Recognition of an ABM Domain Protein by a Nanobody

The target is an ABM domain-containing protein from Bacteroidota, and the sequence used may be only one of its domains.

Target: MFVRLTFLTIQSKDAEKMKRIYIDKITPVVKAQKGNVGIRLLEPVKGENPEYVSLTEWQTAADAEAYEASGTYRQLVDSLKDMYTAKPVLKTYNVVESKVAITP

Starting nanobody: QVQLVETGGGLVQPGGSLKLSCAASGSSFSDYYMGWYRQAPGKQRELVATMFSDDNIHSEDSVKGRFTISRDNAKNTVYLQMNSLKPEDTAVYYCNAWTFSGGLEDYWGQGTQVTVSS

Computed backbone of the complex, before any changes:
Amino acid sequence: MFVRLTFLTIQSKDAEKMKRIYIDKITPVVKAQKGNVGIRLLEPVKGENPEYVSLTEWQTAADAEAYEASGTYRQLVDSLKDMYTAKPVLKTYNVVESKVAITP
Amino acid sequence: QVQLVETGGGLVQPGGSLKLSCAASGSSFSDYYMGWYRQAPGKQRELVATMFSDDNIHSEDSVKGRFTISRDNAKNTVYLQMNSLKPEDTAVYYCNAWTFSGGLEDYWGQGTQVTVSS
Repeated sequence: MFVRLTFLTIQSKDAEKMKRIYIDKITPVVKAQKGNVGIRLLEPVKGENPEYVSLTEWQTAADAEAYEASGTYRQLVDSLKDMYTAKPVLKTYNVVESKVAITP
Repeated sequence: QVQLVETGGGLVQPGGSLKLSCAASGSSFSDYYMGWYRQAPGKQRELVATMFSDDNIHSEDSVKGRFTISRDNAKNTVYLQMNSLKPEDTAVYYCNAWTFSGGLEDYWGQGTQVTVSS
């Protein structure tokens, strides 16, 4: 499992509009990408922190690389550009599986 | 501007099949994501399937293996083949087209009723 996190800093006035676009338009696009396993939008809990996280899960790193290379990721990020207060940050991860324990 | 018209809805028995069509007009179809959504009475609209190309297709788990989305760019039409229909599939089915080319453009059809009942 390969995971992409995009950190989005959204103006408070745009938060509801951003969430609607994410759910209605961004989500279906990402779900249609080969190898996509899931997509979620995380919103900050309690307070004025405008940071959101777009979490996408992929069967393989190659699938996630193809998604980015197609230009689709850039189009989706750019669709919200007028709502950002800071440049979006992308970080990538592998999932540590519970069935393969790593003893401390 | 894109206009969308759905056809092919109707009444069908459980286990039956229907094929929905959505004809698009107005502008280039090739840059659009096309999707099917459904809304049962008293429920929120939910995604059923979406596609951009043969390599970019998604179907929700509740319909995977039973419903197939396809498109014919020459006819500007997207289809939803619905097999093994269940009463839970009863809803108004909406065609949706949208694109990010030149900004977000988003269009919805009027809907077509699908009723699965004995």

The site is mostly helical. One stretch supplies Asp24, Lys25, Ile26, Pro28, Val29, Lys31 and Ala32, with Gln33 in the adjoining loop; another supplies Thr72, Gln75, Leu76 and Ser79. All structures and binding effects described here come from computation, not measurement.

Numbering is sequential along each chain and follows no antibody scheme. Edited residues belong to the binder, and the residues they touch belong to the target. Each variant is made from, and compared with, the baseline, the best design up to that point.

Variant 1. Thr50Val + Phe52Val alters CDR2, where Thr50 rests on Pro28 and Phe52 has no steady contact. What the pair produces is tighter predicted binding, and it becomes the baseline. Val50 keeps Pro28, while Val52 settles against Val29 and Ala32. The binder's Tyr33 gains a hydrogen bond to Gln75, and its Trp98 one to the Lys25 backbone. Compact nonpolar side chains probably suit this nonpolar helix face.

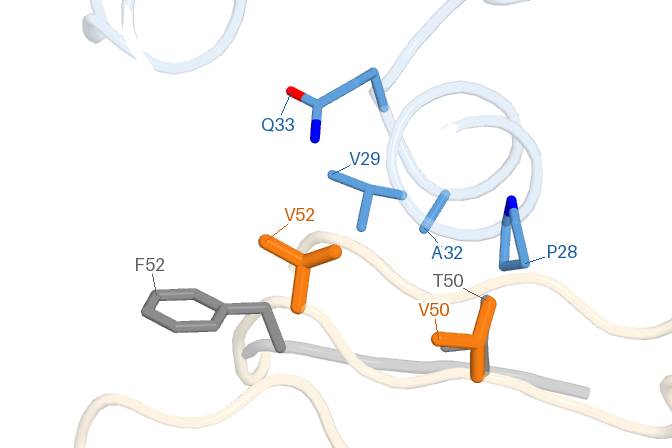
Thr50Val + Phe52Val beside target Pro28, Val29, Ala32 and Gln33, with old side chains gray, new ones orange and target residues blue. The close-ups each come from a single predicted structure, whose polar contacts are dashed; the text goes by what most predictions agree on, which may be fewer bonds.

Variant 2. Trp98Leu + Phe100Tyr + Leu104Pro alters CDR3. Trp98 covers Lys25, Pro28 and Val29; Phe100 meets Ile21, Lys25, Leu76 and Ser79; Leu104 touches Lys25. Predicted affinity relative to the baseline falls sharply. No reliable pose emerges. Losing the indole, burying a hydroxyl or constraining the loop with proline could each be responsible.

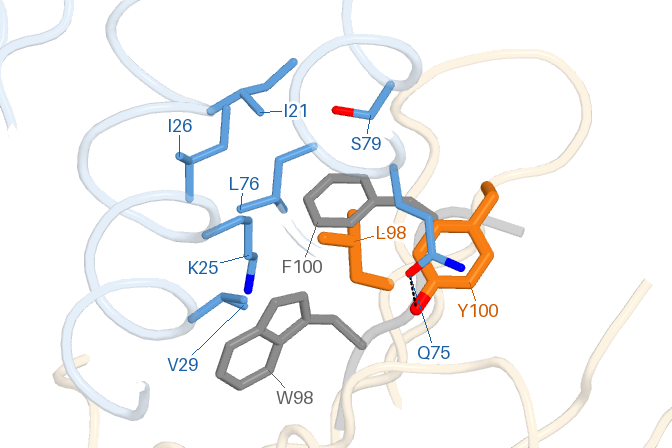
Phe100Tyr and Trp98Leu near target Lys25, Val29, Leu76 and Ser79.

Variant 3. His58Gln + Phe100Glu replaces the CDR2 histidine lying on Lys31 and Ala32, along with the ring between the helices. The computed change in binding is a large decrease. Gln58 hydrogen-bonds to the Pro28 backbone, but Glu100 touches only Gln75, and the salt bridge from binder Glu60 to Lys31 disappears. A carboxylate is probably a poor substitute for a ring among nonpolar groups.

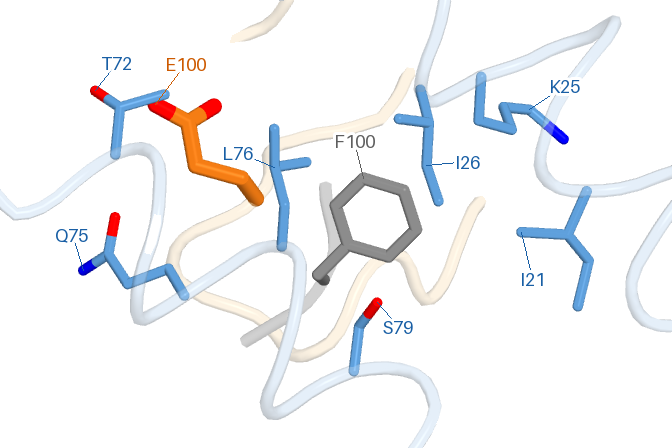
Phe100Glu near target Ile21, Lys25, Gln75 and Leu76.

Variant 4. Asn56Tyr + Leu104Arg changes a CDR2 residue that grazes Ala32, Gln33 and Lys34, and the leucine on Lys25. The pair is expected to weaken the complex. Tyr56 packs against Lys34. Arg104 forms a salt bridge with Asp82 and a hydrogen bond to the Ser79 backbone, but approaches the positive Lys17, while binder Asp106 loses its packing on Lys25. Repulsion and lost packing may outweigh the new polar bonds.

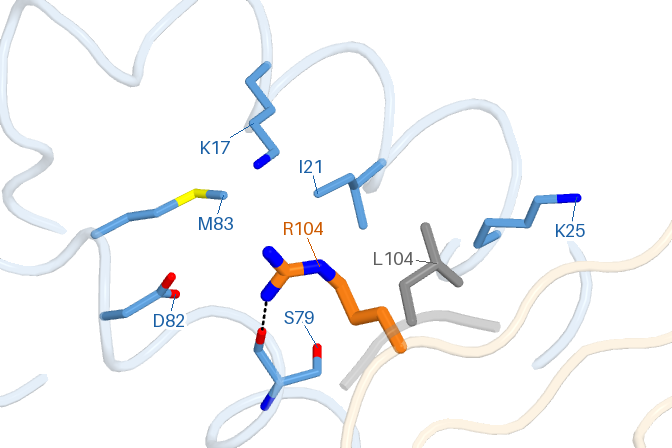
Leu104Arg near target Lys17, Ile21, Ser79 and Asp82.

Variant 5. Tyr33Met + Trp98Tyr + Phe100Asp changes the CDR1 tyrosine touching Val29 and Gln75, plus both CDR3 rings around Lys25. As for this combination, the binder ends up binding far worse in the prediction. It has no dependable pose. An acid at 100 is again suspect, though the smaller ring at 98 may also matter.

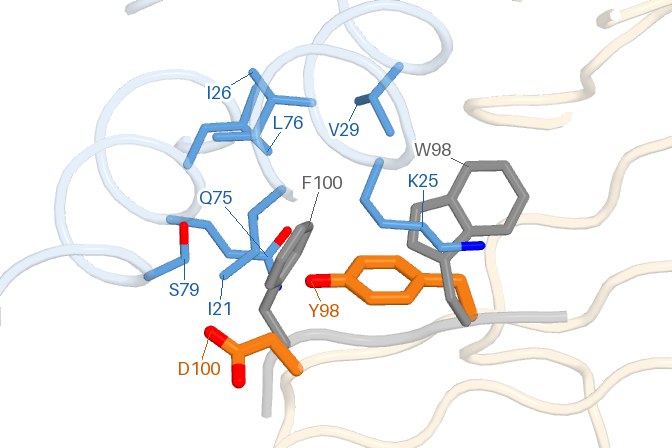
Phe100Asp and Trp98Tyr, laid onto the baseline pose, near target Lys25, Val29 and Leu76.

Variant 6. Val50Thr + Val52Arg + Asp54Ala replaces the valines on Pro28, Val29 and Ala32, and a CDR2 aspartate without steady contact. What these edits produce is much weaker predicted binding. The model finds no convincing placement, so contacts cannot identify the cause. The starting design accommodates Thr50, which suggests that threonine is not the whole explanation.

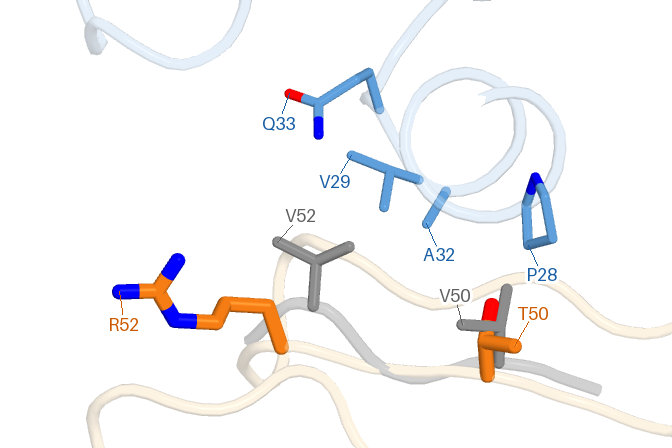
Val50Thr and Val52Arg beside target Pro28, Val29, Ala32 and Gln33.

Variant 7. Val52Arg + Phe100Ala changes the valine on Val29 and Ala32 and the ring reaching Ile21, Lys25, Leu76 and Ser79. For this variant, predicted affinity falls. Arg52 only brushes Gln75, and Ala100 touches that residue alone. Binder Trp98 gains Leu76 but loses Pro28 and its backbone hydrogen bond, perhaps shifting toward the space the ring vacates.

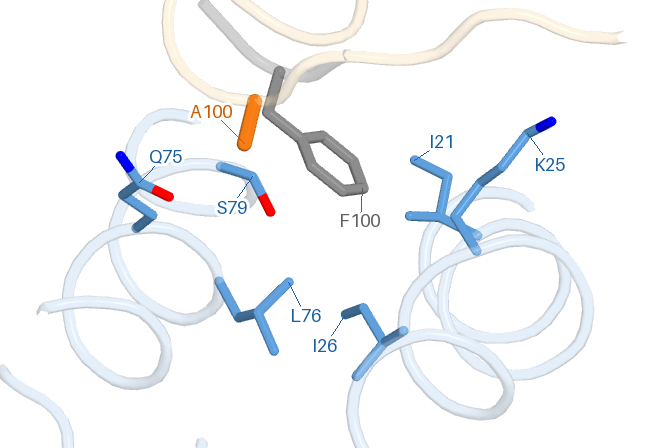
Phe100Ala near target Ile21, Lys25, Gln75 and Leu76.

Variant 8. Tyr33Asn + Val52Arg + Ser101Lys changes the tyrosine on Val29 and Gln75, the same valine, and a CDR3 serine with no steady partner. The computed change in binding is an increase, and all three edits are carried forward. Arg52 now lies along Val29 and Ala32, hydrogen-bonding to the Val29 backbone and the target's Gln33. Asn33 scarcely reaches Val29, and Lys101 makes no lasting contact. Removing the tyrosine plausibly gives the arginine room that it lacks in variants 6 and 7.

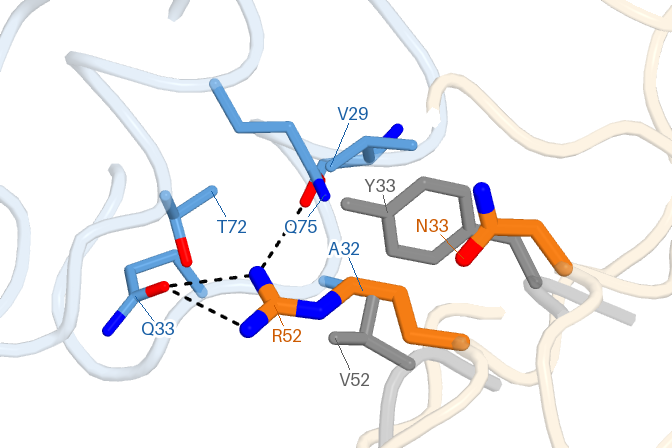
Val52Arg and Tyr33Asn near target Val29, Ala32, Gln33 and Gln75.

Variant 9. Asn33Tyr + Phe100Ile changes the asparagine grazing Val29 and the ring now touching Lys25, Ile26, Gln75, Leu76 and Ser79. These edits are expected to weaken the complex. Tyr33 takes up Val29, Ala32 and the target's Gln33, while Arg52 loses the first two, which suggests competition for one surface. Ile100 retains Gln75 and Leu76 and adds Val29 and Thr72, but misses Lys25, Ile26 and Ser79.

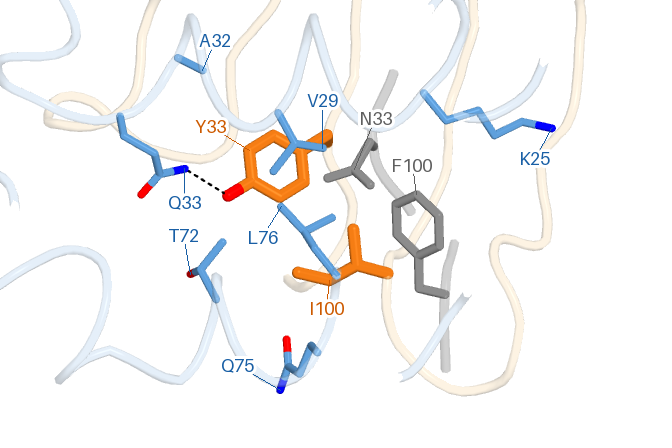
Phe100Ile and Asn33Tyr near target Val29, Ala32, Gln33 and Leu76.

Variant 10. Asn33Ser + Phe100Gly shrinks the same two residues, one marginal and one extensively packed. In the model, the binder ends up binding much worse. No credible pose remains. Glycine is the likelier cause, since it would leave the space between the helices empty and loosen CDR3.

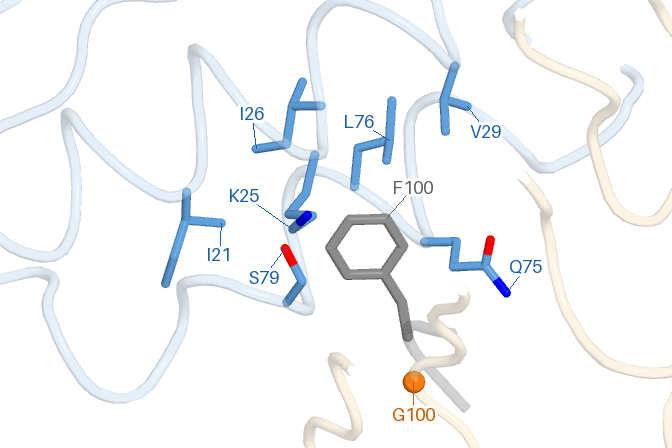
Phe100Gly, laid onto the baseline pose, near target Lys25, Ile26, Leu76 and Ser79.

Variant 11. Val50Leu + Arg52Tyr changes the valine on Pro28 and the arginine bonded to Val29 and Gln33. What the pair produces is far weaker predicted binding. The complex has no trustworthy pose. Leucine may crowd Pro28, and a rigid ring is unlikely to reproduce arginine's hydrogen bonds.

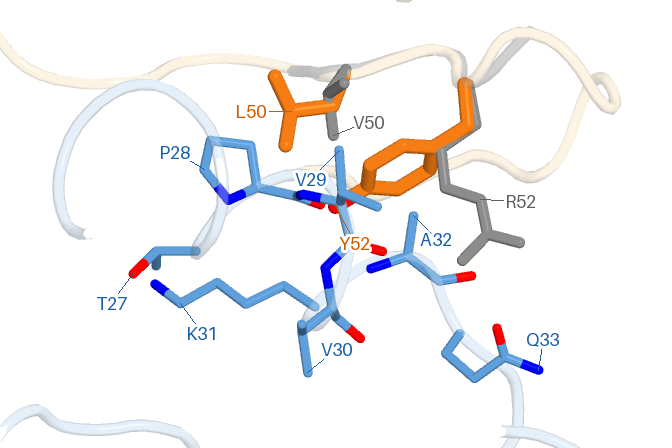
Arg52Tyr and Val50Leu, laid onto the baseline pose, beside target Pro28, Val29, Ala32 and Gln33.

Variant 12. Asn56Leu + Asn96Lys changes a residue just reaching Ala32 and a CDR3 asparagine hydrogen-bonded to Lys25. Predicted affinity rises, making this the baseline. Leu56 packs against Ala32 and Gln33, Lys96 hydrogen-bonds to the Asp24 backbone, and binder Arg52 gains a hydrogen bond to Thr72. Leucine probably extends the nonpolar cover over the helix end, though its share cannot be separated from lysine's.

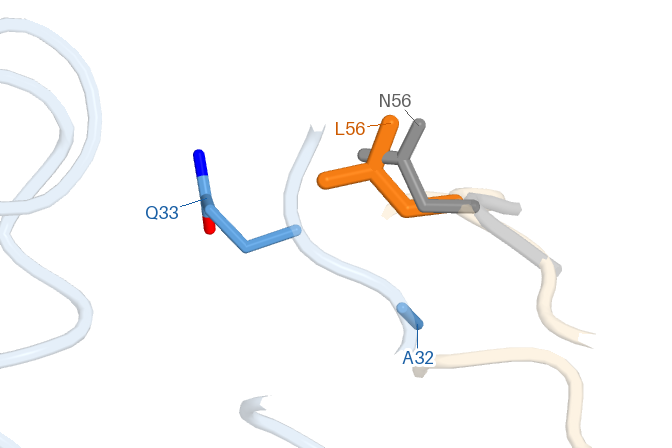
Asn56Leu beside target Ala32 and Gln33.

Variant 13. Phe29Ile + Asn33Thr + Gly102Lys changes the asparagine skimming target Val29 and two residues, in CDR1 and CDR3, without steady contacts. The computed change in binding is an increase, and the edits join the baseline. The contacts do not explain it. Thr33 remains marginal, Ile29 and Lys102 find no steady partner, Lys96 loses its hydrogen bond, and Trp98 loses target Val29.

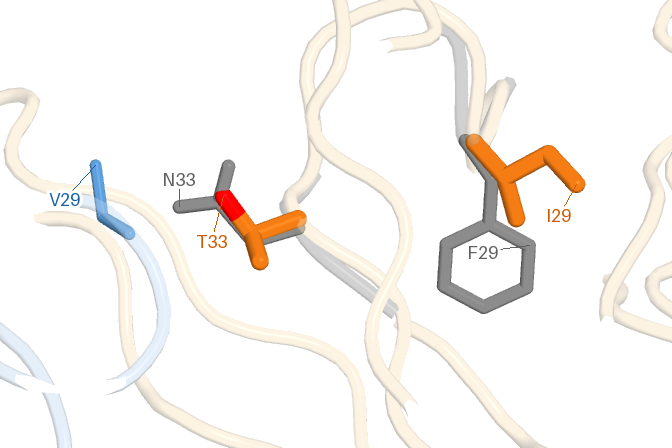
Asn33Thr and Phe29Ile, shown with target Val29.

Variant 14. Val50Thr + Arg52Phe + Leu56Asn restores the starting CDR2 residues at positions touching Pro28, Val29, Ala32, Gln33 and Thr72. The reversion is expected to weaken the complex greatly. No reliable placement is found. The likely cost is the joint loss of arginine's hydrogen bonds and the neighboring nonpolar packing.

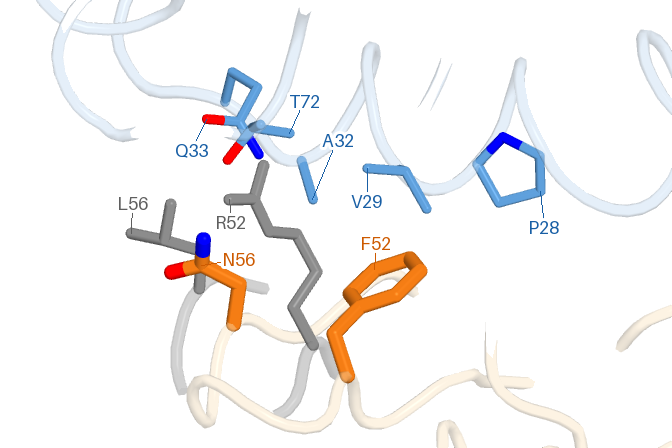
Arg52Phe and Leu56Asn near target Val29, Ala32, Gln33 and Thr72.

Variant 15. Thr33Tyr + Arg52Phe + Lys96Asn reverts that arginine together with residues grazing Val29, Asp24 and Lys25. Here the binder ends up with far worse predicted binding. Tyr33 packs on Val29, Phe52 covers Pro28, Val29 and Ala32, and Asn96 regains Lys25. However, arginine's hydrogen bonds vanish, and binder Val50, Leu56 and His58 lose Pro28, Gln33 and Lys31 respectively. The rings may displace the rest of CDR2.

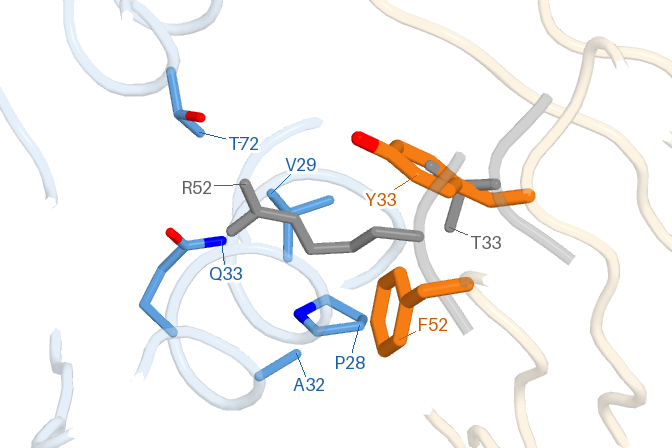
Arg52Phe and Thr33Tyr near target Pro28, Val29, Ala32 and Thr72.

Variant 16. Leu56Glu + His58Leu + Phe100Trp changes the residues covering Lys31, Ala32 and Gln33, and the ring between the helices. What the combination produces is much weaker predicted binding. No pose is convincing. Tryptophan may be too large, or the CDR2 edits may spoil the fit around Ala32.

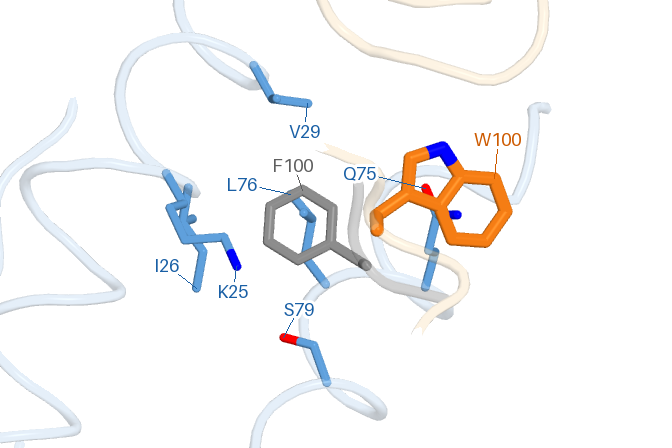
Phe100Trp, laid onto the baseline pose, near target Lys25, Ile26, Val29 and Leu76.

The best design overall is variant 13, which accumulates the edits of variants 1, 8, 12 and 13. Its modelled interface is confident, and its predicted binding far exceeds that of the starting nanobody.

Final nanobody: QVQLVETGGGLVQPGGSLKLSCAASGSSISDYTMGWYRQAPGKQRELVAVMRSDDLIHSEDSVKGRFTISRDNAKNTVYLQMNSLKPEDTAVYYCKAWTFKKGLEDYWGQGTQVTVSS

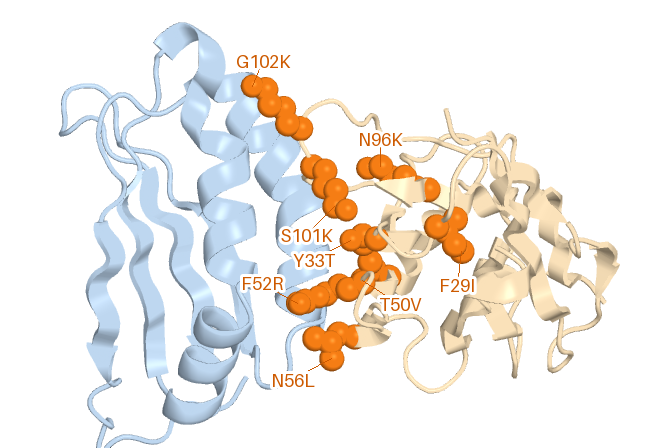
The final complex, with the target pale blue, the binder pale orange and side chains differing from the start as orange spheres.

The predictions favor an interface carried by CDR2 and CDR3, although edits always come in groups, so individual preferences are inferences. In CDR3, Phe100 spans the helices from Lys25, Ile26 and Val29 to Gln75, Leu76 and Ser79. Trp98 covers Lys25 and Pro28 and hydrogen-bonds to the Lys25 backbone. The binder's acidic Asp106 and Glu60 pair with Lys25 and Lys31.

Along the first helix, the predictions favor compact nonpolar cover: Val50 and framework Leu47 on Pro28, and Leu56 beside His58 over Ala32. Position 52 does best with arginine, bonding to the Val29 backbone, Gln33 and Thr72, provided binder position 33 stays small.

They disfavor replacing Trp98 or Phe100, whether the substitute at 100 is smaller, larger or acidic. Also best avoided are an aromatic ring at 52, a tyrosine at 33 competing with Arg52, and a positive charge at 104 near the target's Lys17.